User: A minibinder covers a long, mostly helical surface of a chemotaxis protein from Enterobacteriaceae, where leucines and phenylalanines lie among polar and charged residues.

Target sequence: MAPESTEKLQYVYRLQQSKLVSISHLTENLSGIREELETFSTEQKVLAGELENSTNKSRATLRRLEQKGNEKESTGAGDYRSLSPARKKSFLHTLQEAHGTTSSVATKLEQLSSDHKYLAELLDLSVITVKHFLWREKIFMAVILGGQDNRALKEVSVRNCALGRWYDGRGKKAYSHLPVYRVLGVVHSRYHEAINELIDKGVEKMTFRELSEELTKLEMLSQQVVGLIGRIQRHVALLQNLQTD

Starting binder: ASDDSDDFDEYADRFFAETAEFFDSFARRYARAFPDFGDDDVDYIFAFLEDLTDNLRDYLSRYRSLIRSISFFLFFFARFFRDDAFFRRFFRA

Modelled complex:
Amino acid sequence: MAPESTEKLQYVYRLQQSKLVSISHLTENLSGIREELETFSTEQKVLAGELENSTNKSRATLRRLEQKGNEKESTGAGDYRSLSPARKKSFLHTLQEAHGTTSSVATKLEQLSSDHKYLAELLDLSVITVKHFLWREKIFMAVILGGQDNRALKEVSVRNCALGRWYDGRGKKAYSHLPVYRVLGVVHSRYHEAINELIDKGVEKMTFRELSEELTKLEMLSQQVVGLIGRIQRHVALLQNLQTD
Amino acid sequence: ASDDSDDFDEYADRFFAETAEFFDSFARRYARAFPDFGDDDVDYIFAFLEDLTDNLRDYLSRYRSLIRSISFFLFFFARFFRDDAFFRRFFRA
Repeated sequence: MAPESTEKLQYVYRLQQSKLVSISHLTENLSGIREELETFSTEQKVLAGELENSTNKSRATLRRLEQKGNEKESTGAGDYRSLSPARKKSFLHTLQEAHGTTSSVATKLEQLSSDHKYLAELLDLSVITVKHFLWREKIFMAVILGGQDNRALKEVSVRNCALGRWYDGRGKKAYSHLPVYRVLGVVHSRYHEAINELIDKGVEKMTFRELSEELTKLEMLSQQVVGLIGRIQRHVALLQNLQTD
Repeated sequence: ASDDSDDFDEYADRFFAETAEFFDSFARRYARAFPDFGDDDVDYIFAFLEDLTDNLRDYLSRYRSLIRSISFFLFFFARFFRDDAFFRRFFRA
């Protein structure tokens, strides 16, 4: 009975570790997708600018060709003057079509660039949320199944706080003006303090009731972190008028 | 009105594909209609449109690859992201 139950628990533990590795791989792929979206947005904005320049040149060319019998007509016009009136009209219509289409494409491409940048921002917040969940699961497994002296918990607690790096980097640049960003910092700090308290007390020295209370506290703080990231994400969505469509 | 029912990925794919085909067809129509005509500004404009066509086809190819990666991720993580603003905007139902 007890040896069989221990074997089942060890098997479940190995399955969870394998699952967490797989989810971590997929999360890094998603982080790469965010980078590609941002790259597309930047390239599309550059191309939209080039299209705008071409639109301006075609407008100026149309004006030049629509003027009659003035200035040096052989310069820059090629054989335009030798065209019949019908072919001149057809040629101008062709250029007007090109001008109108490039102008429309430039506008749509700039909007598409903005949409991709917006989606990359939303995805970044989603990736940070998933990375926090993965880290929380590693903390819980270390607390419940860890060895003596809190070694597993200490190793997980100092490893790879992606939320913290985001908070001090990209998150600060983008959202440090928001009150919710500052609250996120406070709650995240409390989350780390709660983990440090578990390390200081020693999990093996705690009763089941005491451990359950501390894990409940960690879960509550983690839910607050996720909720605050969600509020930032809704703020980004509102600014992009996503709800008006 | 019918446009808000389209997935974002379908709209962007259609935009790149149709725009590239339009400019490619347009460049060929110009070359056929005015084979002997020369004007430096006009030649520049159509050379740019030809280059644009190649760029848009490149974007379409890369975009389709990106969409496949996102769709694969959504298949595995749909319940984590069901209410997420990114995936709700990207995934239509």

How do they fit together?

Model: All the structures and binding outcomes here come from computation, not measurement. The binder's first helix runs along the target from Arg87 to Leu119, and its second from Leu26 to Arg64. The loop between them lays aromatic rings against target Phe91.

User: Binder Phe23 rests on target Thr101, Thr102 and Val105, while binder Leu56 grazes Leu47. What does Phe23→Tyr/Leu56→Met do?

Model: It brings a large predicted loss, so the starting design remains the baseline. No reliable binding arrangement emerges. Burying a hydroxyl at position 23 may be costly, though the methionine could contribute.

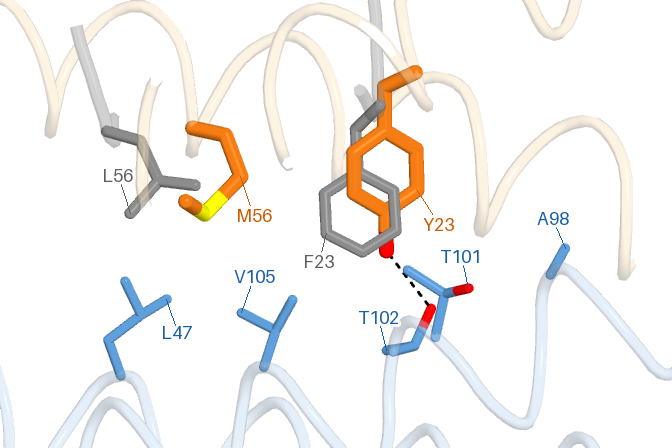
Phe23→Tyr/Leu56→Met, with old side chains gray, new ones orange, and target residues including Leu47, Thr101 and Val105 blue. Each close-up shows one of several predicted models, with close polar atoms joined by dashes; some don't hold up in repeat predictions, and the text doesn't count them.

User: What about Tyr11→Phe/Phe23→His/Phe81→Tyr? Besides Phe23, this changes a tyrosine on target Leu112 and a loop residue brushing target Leu30, Ser126 and Val130.

Model: The calculation strongly disfavors it and cannot place the binder with confidence. Histidine may be too polar for the patch around target Val105, but its effect isn't isolated.

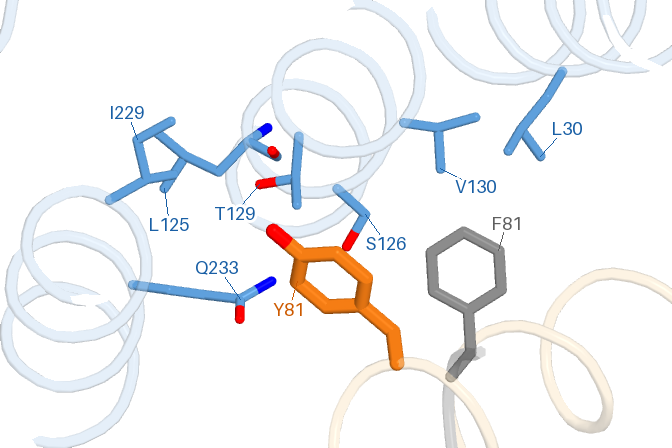
Phe81→Tyr laid onto the earlier pose, near target Leu30, Ser126 and Val130.

User: Binder Gly38, in the loop, makes a backbone hydrogen bond to target Gly78, and binder Tyr44 lies against Lys57. How does Gly38→Lys/Tyr44→Phe fare?

Model: This is a predicted gain, and the mutant becomes the baseline. Both contacts persist, and binder Arg89 gains a hydrogen bond to target Gln240. Replacing glycine might stiffen the loop, but the local contacts don't explain the improvement.

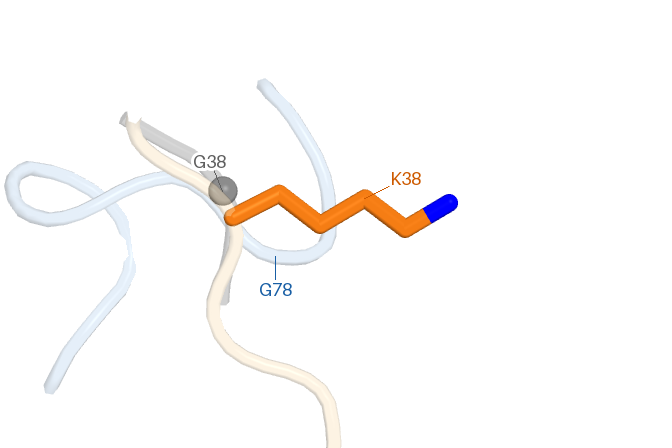
Gly38→Lys beside target Gly78.

User: And Tyr11→Leu/Phe48→Thr/Phe77→Trp? Tyr11 skims target Lys108 and Leu112, Phe48 covers target Glu50, Leu51 and Ser54, and Phe77 meets target Leu26.

Model: By the model, it is far less likely to bind. There is no dependable complex to inspect. Threonine probably covers less surface than the ring did, and tryptophan may crowd its site.

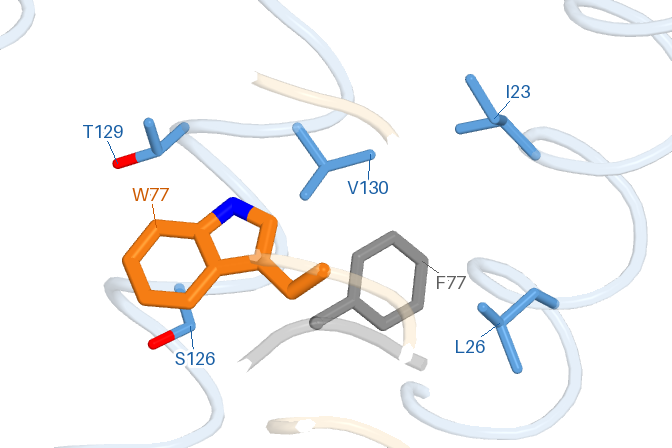
Phe77→Trp near target Ile23, Leu26 and Val130.

User: Binder Arg29 forms a salt bridge with target Glu97, and binder Phe76 touches Leu26. What follows from Arg29→Tyr/Phe76→Val?

Model: The pair is predicted to be very damaging, leaving the binder's placement uncertain. Tyrosine cannot supply arginine's positive charge, a plausible cause, although the smaller side chain at 76 may matter too.

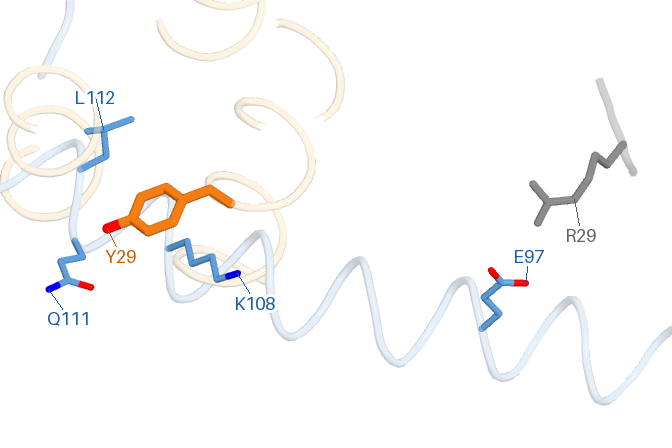
Arg29→Tyr laid onto the earlier pose, with target Glu97, Lys108, Gln111 and Leu112.

User: Consider Lys38→Leu/Tyr63→His. Lys38 has the backbone bond to target Gly78, and Tyr63, in the second helix, touches target Phe40 and His116.

Model: A large loss is predicted, with no convincing docked structure. Tyr63 spans two stretches of target helix, and a smaller, more polar histidine might bridge them poorly. Leucine's share is unknown.

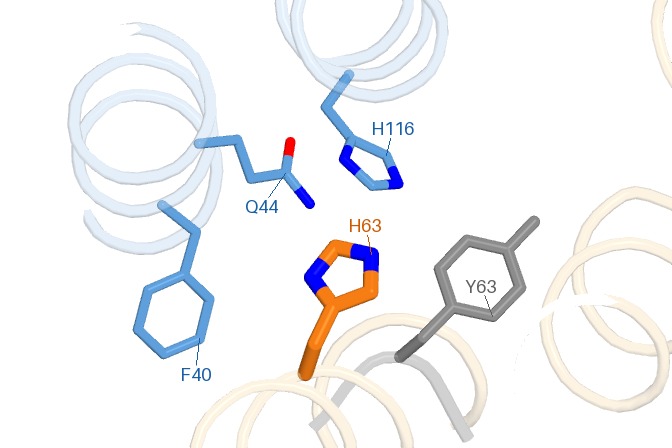
Tyr63→His among target Phe40, Gln44 and His116.

User: How about Lys38→His/Val42→Leu/Phe77→Val? The old residues meet target Gly78, the Phe91 and Leu95 pair, and Leu26, respectively.

Model: This mutant is heavily disfavored by the calculation. Those contacts survive and Leu42 adds target Thr61, but binder Phe37 loses target Leu83, binder Phe26 loses Glu97, and the bond to target Gln240 disappears. Extra bulk at 42 may nudge neighboring residues out of place.

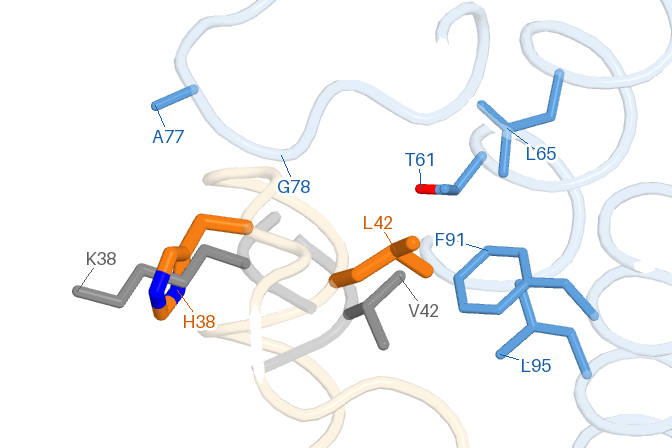
Val42→Leu/Lys38→His with target Thr61, Gly78, Phe91 and Leu95.

User: What happens with Phe23→Leu/Phe48→Tyr, which changes the rings over target Val105 and Leu51?

Model: Binding becomes much less likely, by the model. Leu23 only grazes target Ala98. Tyr48 leaves target Glu50 and Leu51, lying on Ser54, Ser58 and Thr102 and hydrogen bonding to Thr55. The new bond apparently cannot repay the lost hydrophobic packing.

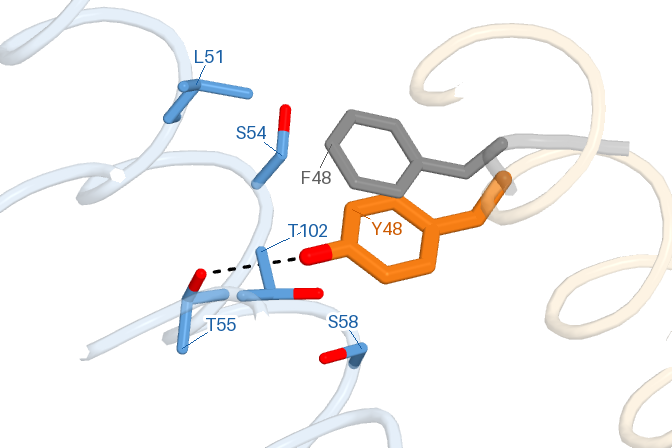
Phe48→Tyr near target Leu51, Ser54 and Thr55, with the old binder laid onto the new pose.

User: Binder Ala33 has a backbone hydrogen bond to target Arg87. Binder Arg62 leans on target Phe40 and pairs with Glu43. What of Ala33→Arg/Arg62→His?

Model: That gives a predicted loss. Arg33 keeps the backbone bond and adds a hydrogen bond to target Ser90. His62 still touches Phe40 but lacks the salt bridge, suggesting that a short, mostly neutral side chain serves Glu43 poorly.

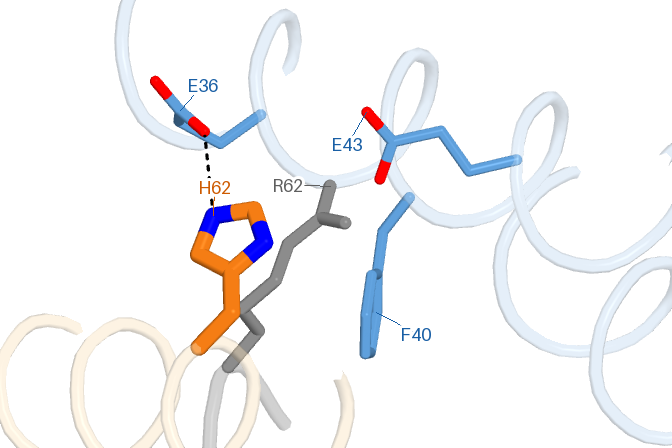
Arg62→His beside target Glu36, Phe40 and Glu43.

User: In the binder's loops, Phe34 sits against target Arg87, Ser90 and Phe91, and Phe81 against target Thr129 and Val130. How does Phe34→Leu/Phe81→Thr do?

Model: It is predicted to be severely damaging. The model finds no trustworthy arrangement, perhaps because smaller side chains leave both loops less well seated.

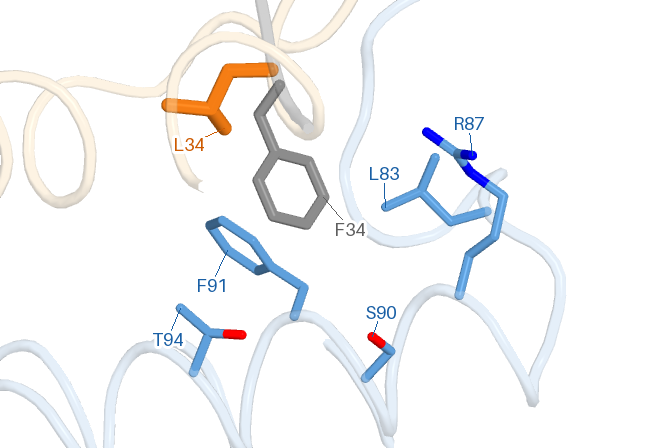
Phe34→Leu with target Arg87, Ser90 and Phe91.

User: And Phe22→Lys/Phe37→Val? Phe22 lies on target Glu97 and Thr101, and Phe37 nestles among target Asp79, Tyr80, Leu83 and Phe91.

Model: The predicted loss is large. Lys22 makes no lasting contact, even with Glu97, and Val37 retains only Leu83. Valine seems too short to span that cluster, and a potential charge pair evidently needn't form.

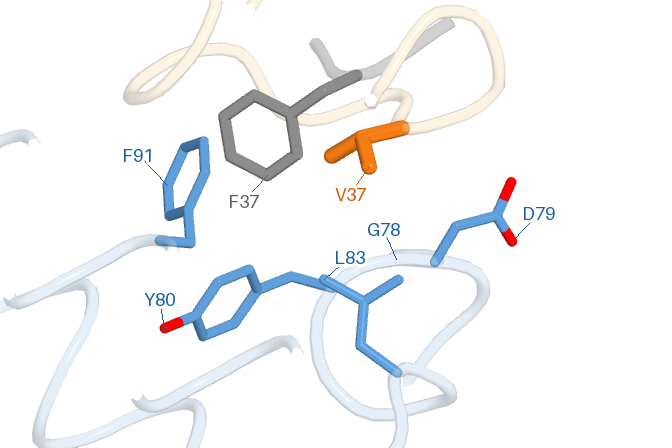
Phe37→Val among target Asp79, Tyr80, Leu83 and Phe91.

User: Binder Asp41 touches target Thr61 and pairs with Arg64, binder Ile45 meets Ser58 and Thr61, and binder Arg89 bonds to Gln240. What about Asp41→Thr/Ile45→Thr/Arg89→Ser?

Model: The calculation disfavors it strongly. Thr41 keeps Thr61 without the salt bridge, Thr45 has no stable partner, and Ser89 only brushes the target. Losses of charge pairing and packing probably add up.

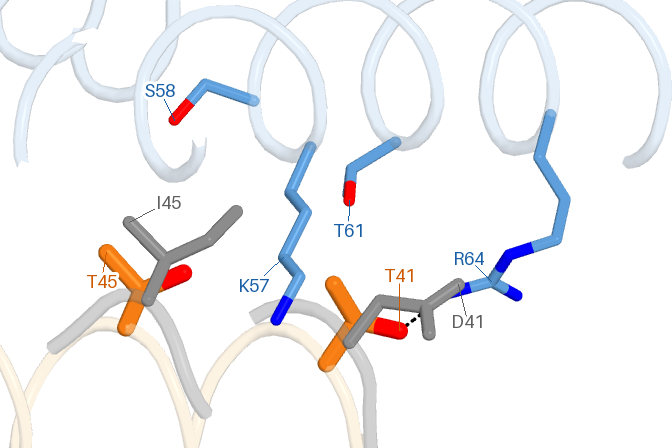
Asp41→Thr/Ile45→Thr facing target Lys57, Ser58, Thr61 and Arg64.

User: Take Ala33→Glu/Phe76→Ala/Phe90→Leu. Ala33 bonds to target Arg87, Phe76 rests on target Leu26, and Phe90, in the third helix, has no consistent contact.

Model: The calculation favors this mutant, making it the baseline. Glu33 keeps the backbone bond, Ala76 still reaches Leu26, and Leu90 skims target Val130 and Gln233. Binder Ile70 and Phe80 gain target Leu123 and Leu26, respectively, though binder Asp84 loses its hydrogen bonds. Smaller side chains may let this end settle differently, and glutamate may suit Arg87's charge, but no mutation can be credited alone.

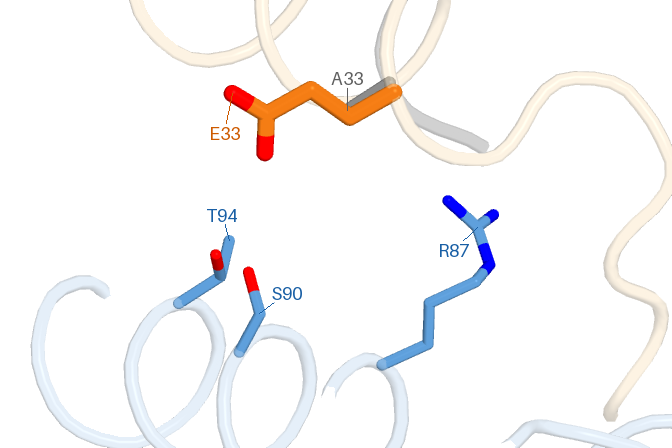
Ala33→Glu near target Arg87, Ser90 and Thr94.

User: What does Phe15→Trp/Tyr30→Phe/Phe37→Val do? Phe15 covers target Val105, Lys108, Leu109 and Leu112, Tyr30 touches target Phe91, and Phe37 fills the cluster around target Tyr80.

Model: The model makes it far less likely to bind. Phe30 adds target Thr94 and Leu95, but Trp15 loses both leucines, and Val37 loses target Asp79 and Tyr80. Valine again looks too small, while tryptophan may fit awkwardly.

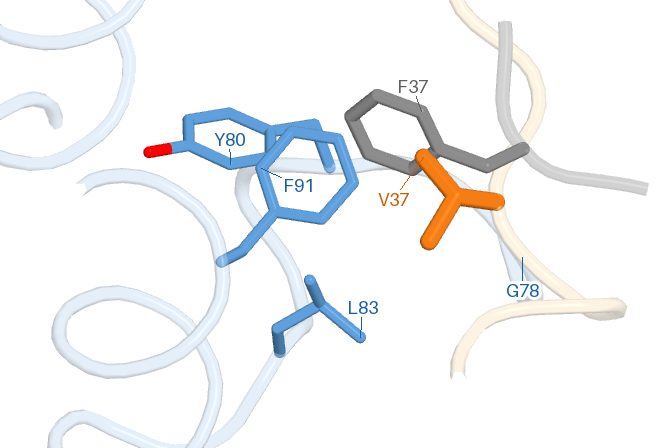
Phe37→Val near target Tyr80, Leu83 and Phe91, with the old binder laid onto the new pose.

User: Binder Ile45 contacts target Lys57 and Ser58, and binder Tyr63 bridges Phe40 and His116. How does Ile45→Val/Tyr63→Ala fare?

Model: It produces a steep predicted loss and no well-defined complex. Removing the bridging ring is the bigger chemical change and the likelier cause, though trimming isoleucine could also count.

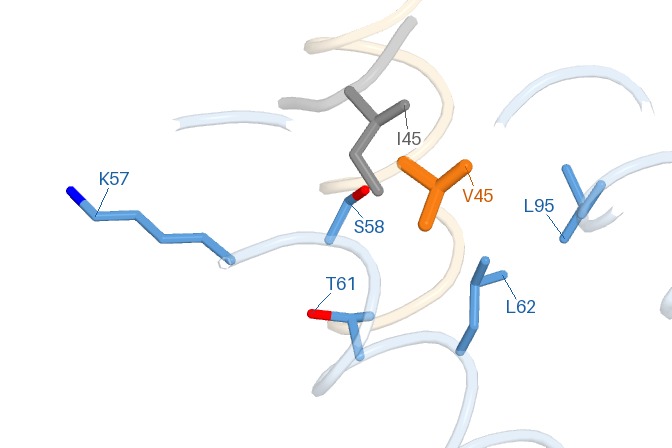
Ile45→Val beside target Lys57, Ser58 and Thr61.

User: And Ser2→Phe/Leu52→Val/Leu66→Val? Ser2 has no regular partner, Leu52 meets target Leu47 and Leu51, and Leu66 meets target Glu36, Leu37 and Phe40.

Model: This is predicted to be damaging. The binder shifts, with Val52 trading Leu47 for target Thr102, Val66 keeping only Phe40, and Phe2 remaining unengaged. Valine's shorter reach and poorer fit in helices may both contribute.

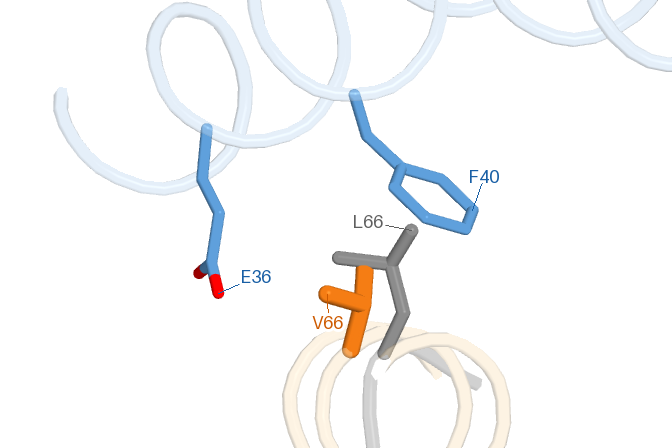
Leu66→Val near target Glu36 and Phe40, with the old binder laid onto the new pose.

User: What about Phe15→Trp/Phe73→Asn/Arg89→Trp? Phe15 covers the patch around target Leu109, Phe73 lies on target Leu26, Asn29 and Ile33, and Arg89 now lacks a firm contact.

Model: It is strongly disfavored by the calculation, which gives no credible placement. Asparagine probably suits the largely hydrophobic site poorly, and either tryptophan could add strain.

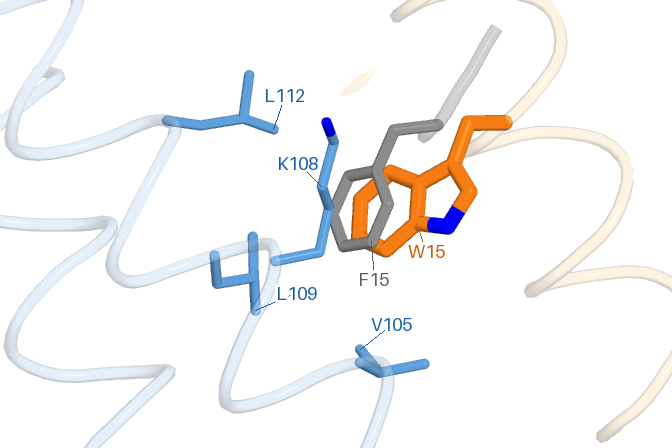
Phe15→Trp with target Val105, Lys108, Leu109 and Leu112.

User: How does Phe23→Met/Phe81→Tyr do? Phe23 still sits on target Thr101, Thr102 and Val105, while Phe81 has no persistent contact.

Model: A large predicted loss results, and the binder's position is unresolved. Methionine is hydrophobic, so the ring's shape may matter at 23, though an effect of Tyr81 cannot be excluded.

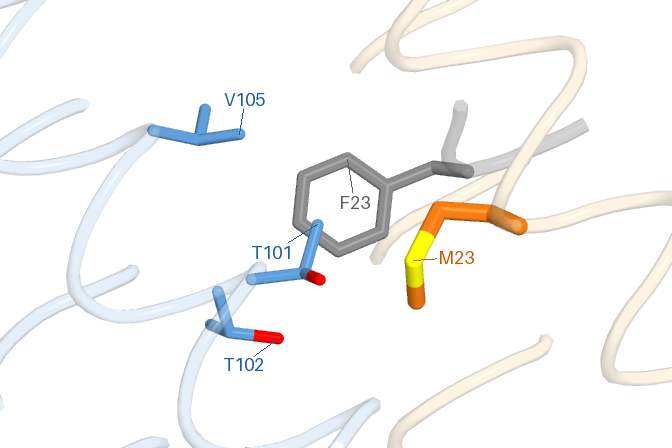
Phe23→Met against target Thr101, Thr102 and Val105.

User: Which design comes out best overall?

Model: The one carrying Ala33→Glu/Gly38→Lys/Tyr44→Phe/Phe76→Ala/Phe90→Leu. By the model, it is far more likely to bind than the start, and its interface is confidently predicted.

Its sequence: ASDDSDDFDEYADRFFAETAEFFDSFARRYAREFPDFKDDDVDFIFAFLEDLTDNLRDYLSRYRSLIRSISFFLFAFARFFRDDAFFRRLFRA

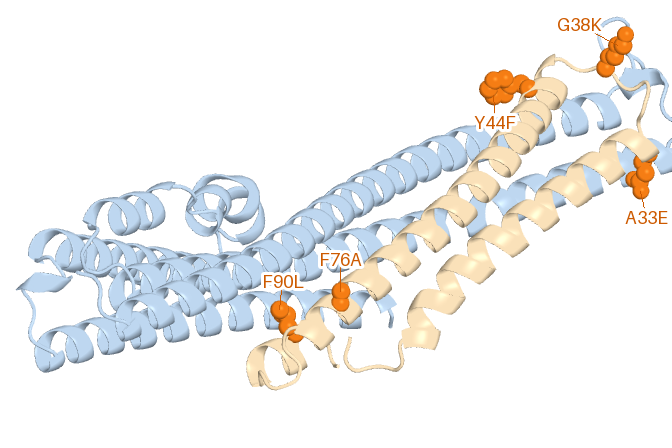
The whole final complex, with the target pale blue, the binder pale orange, and side chains that differ from the start as orange spheres.

User: So what does this target want from a binder?

Model: The predictions favor a long strip of aromatic and aliphatic side chains. That means phenylalanine at binder positions 15 and 23 around target Val105, at 34 and 37 around target Phe91, at 48 over target Leu51, and at 73 and 77 by target Leu26. Binder Tyr63 bridges target Phe40 and His116, while binder Ile45, Leu52 and Leu66 supply reach along the second helix. The favored designs also keep binder Arg29, Asp41 and Arg62 paired with target Glu97, Arg64 and Glu43, respectively.

There appears to be room for change at 33 and 38, where the hydrogen bonds seen use the backbone, for dropping the hydroxyl at 44, and for smaller residues at 76 and 90. Since the mutations come in groups, each preference is an inference. Overall, the predictions favor keeping the salt bridges and avoiding shorter, bulkier or more polar replacements for the central rings, especially Phe23.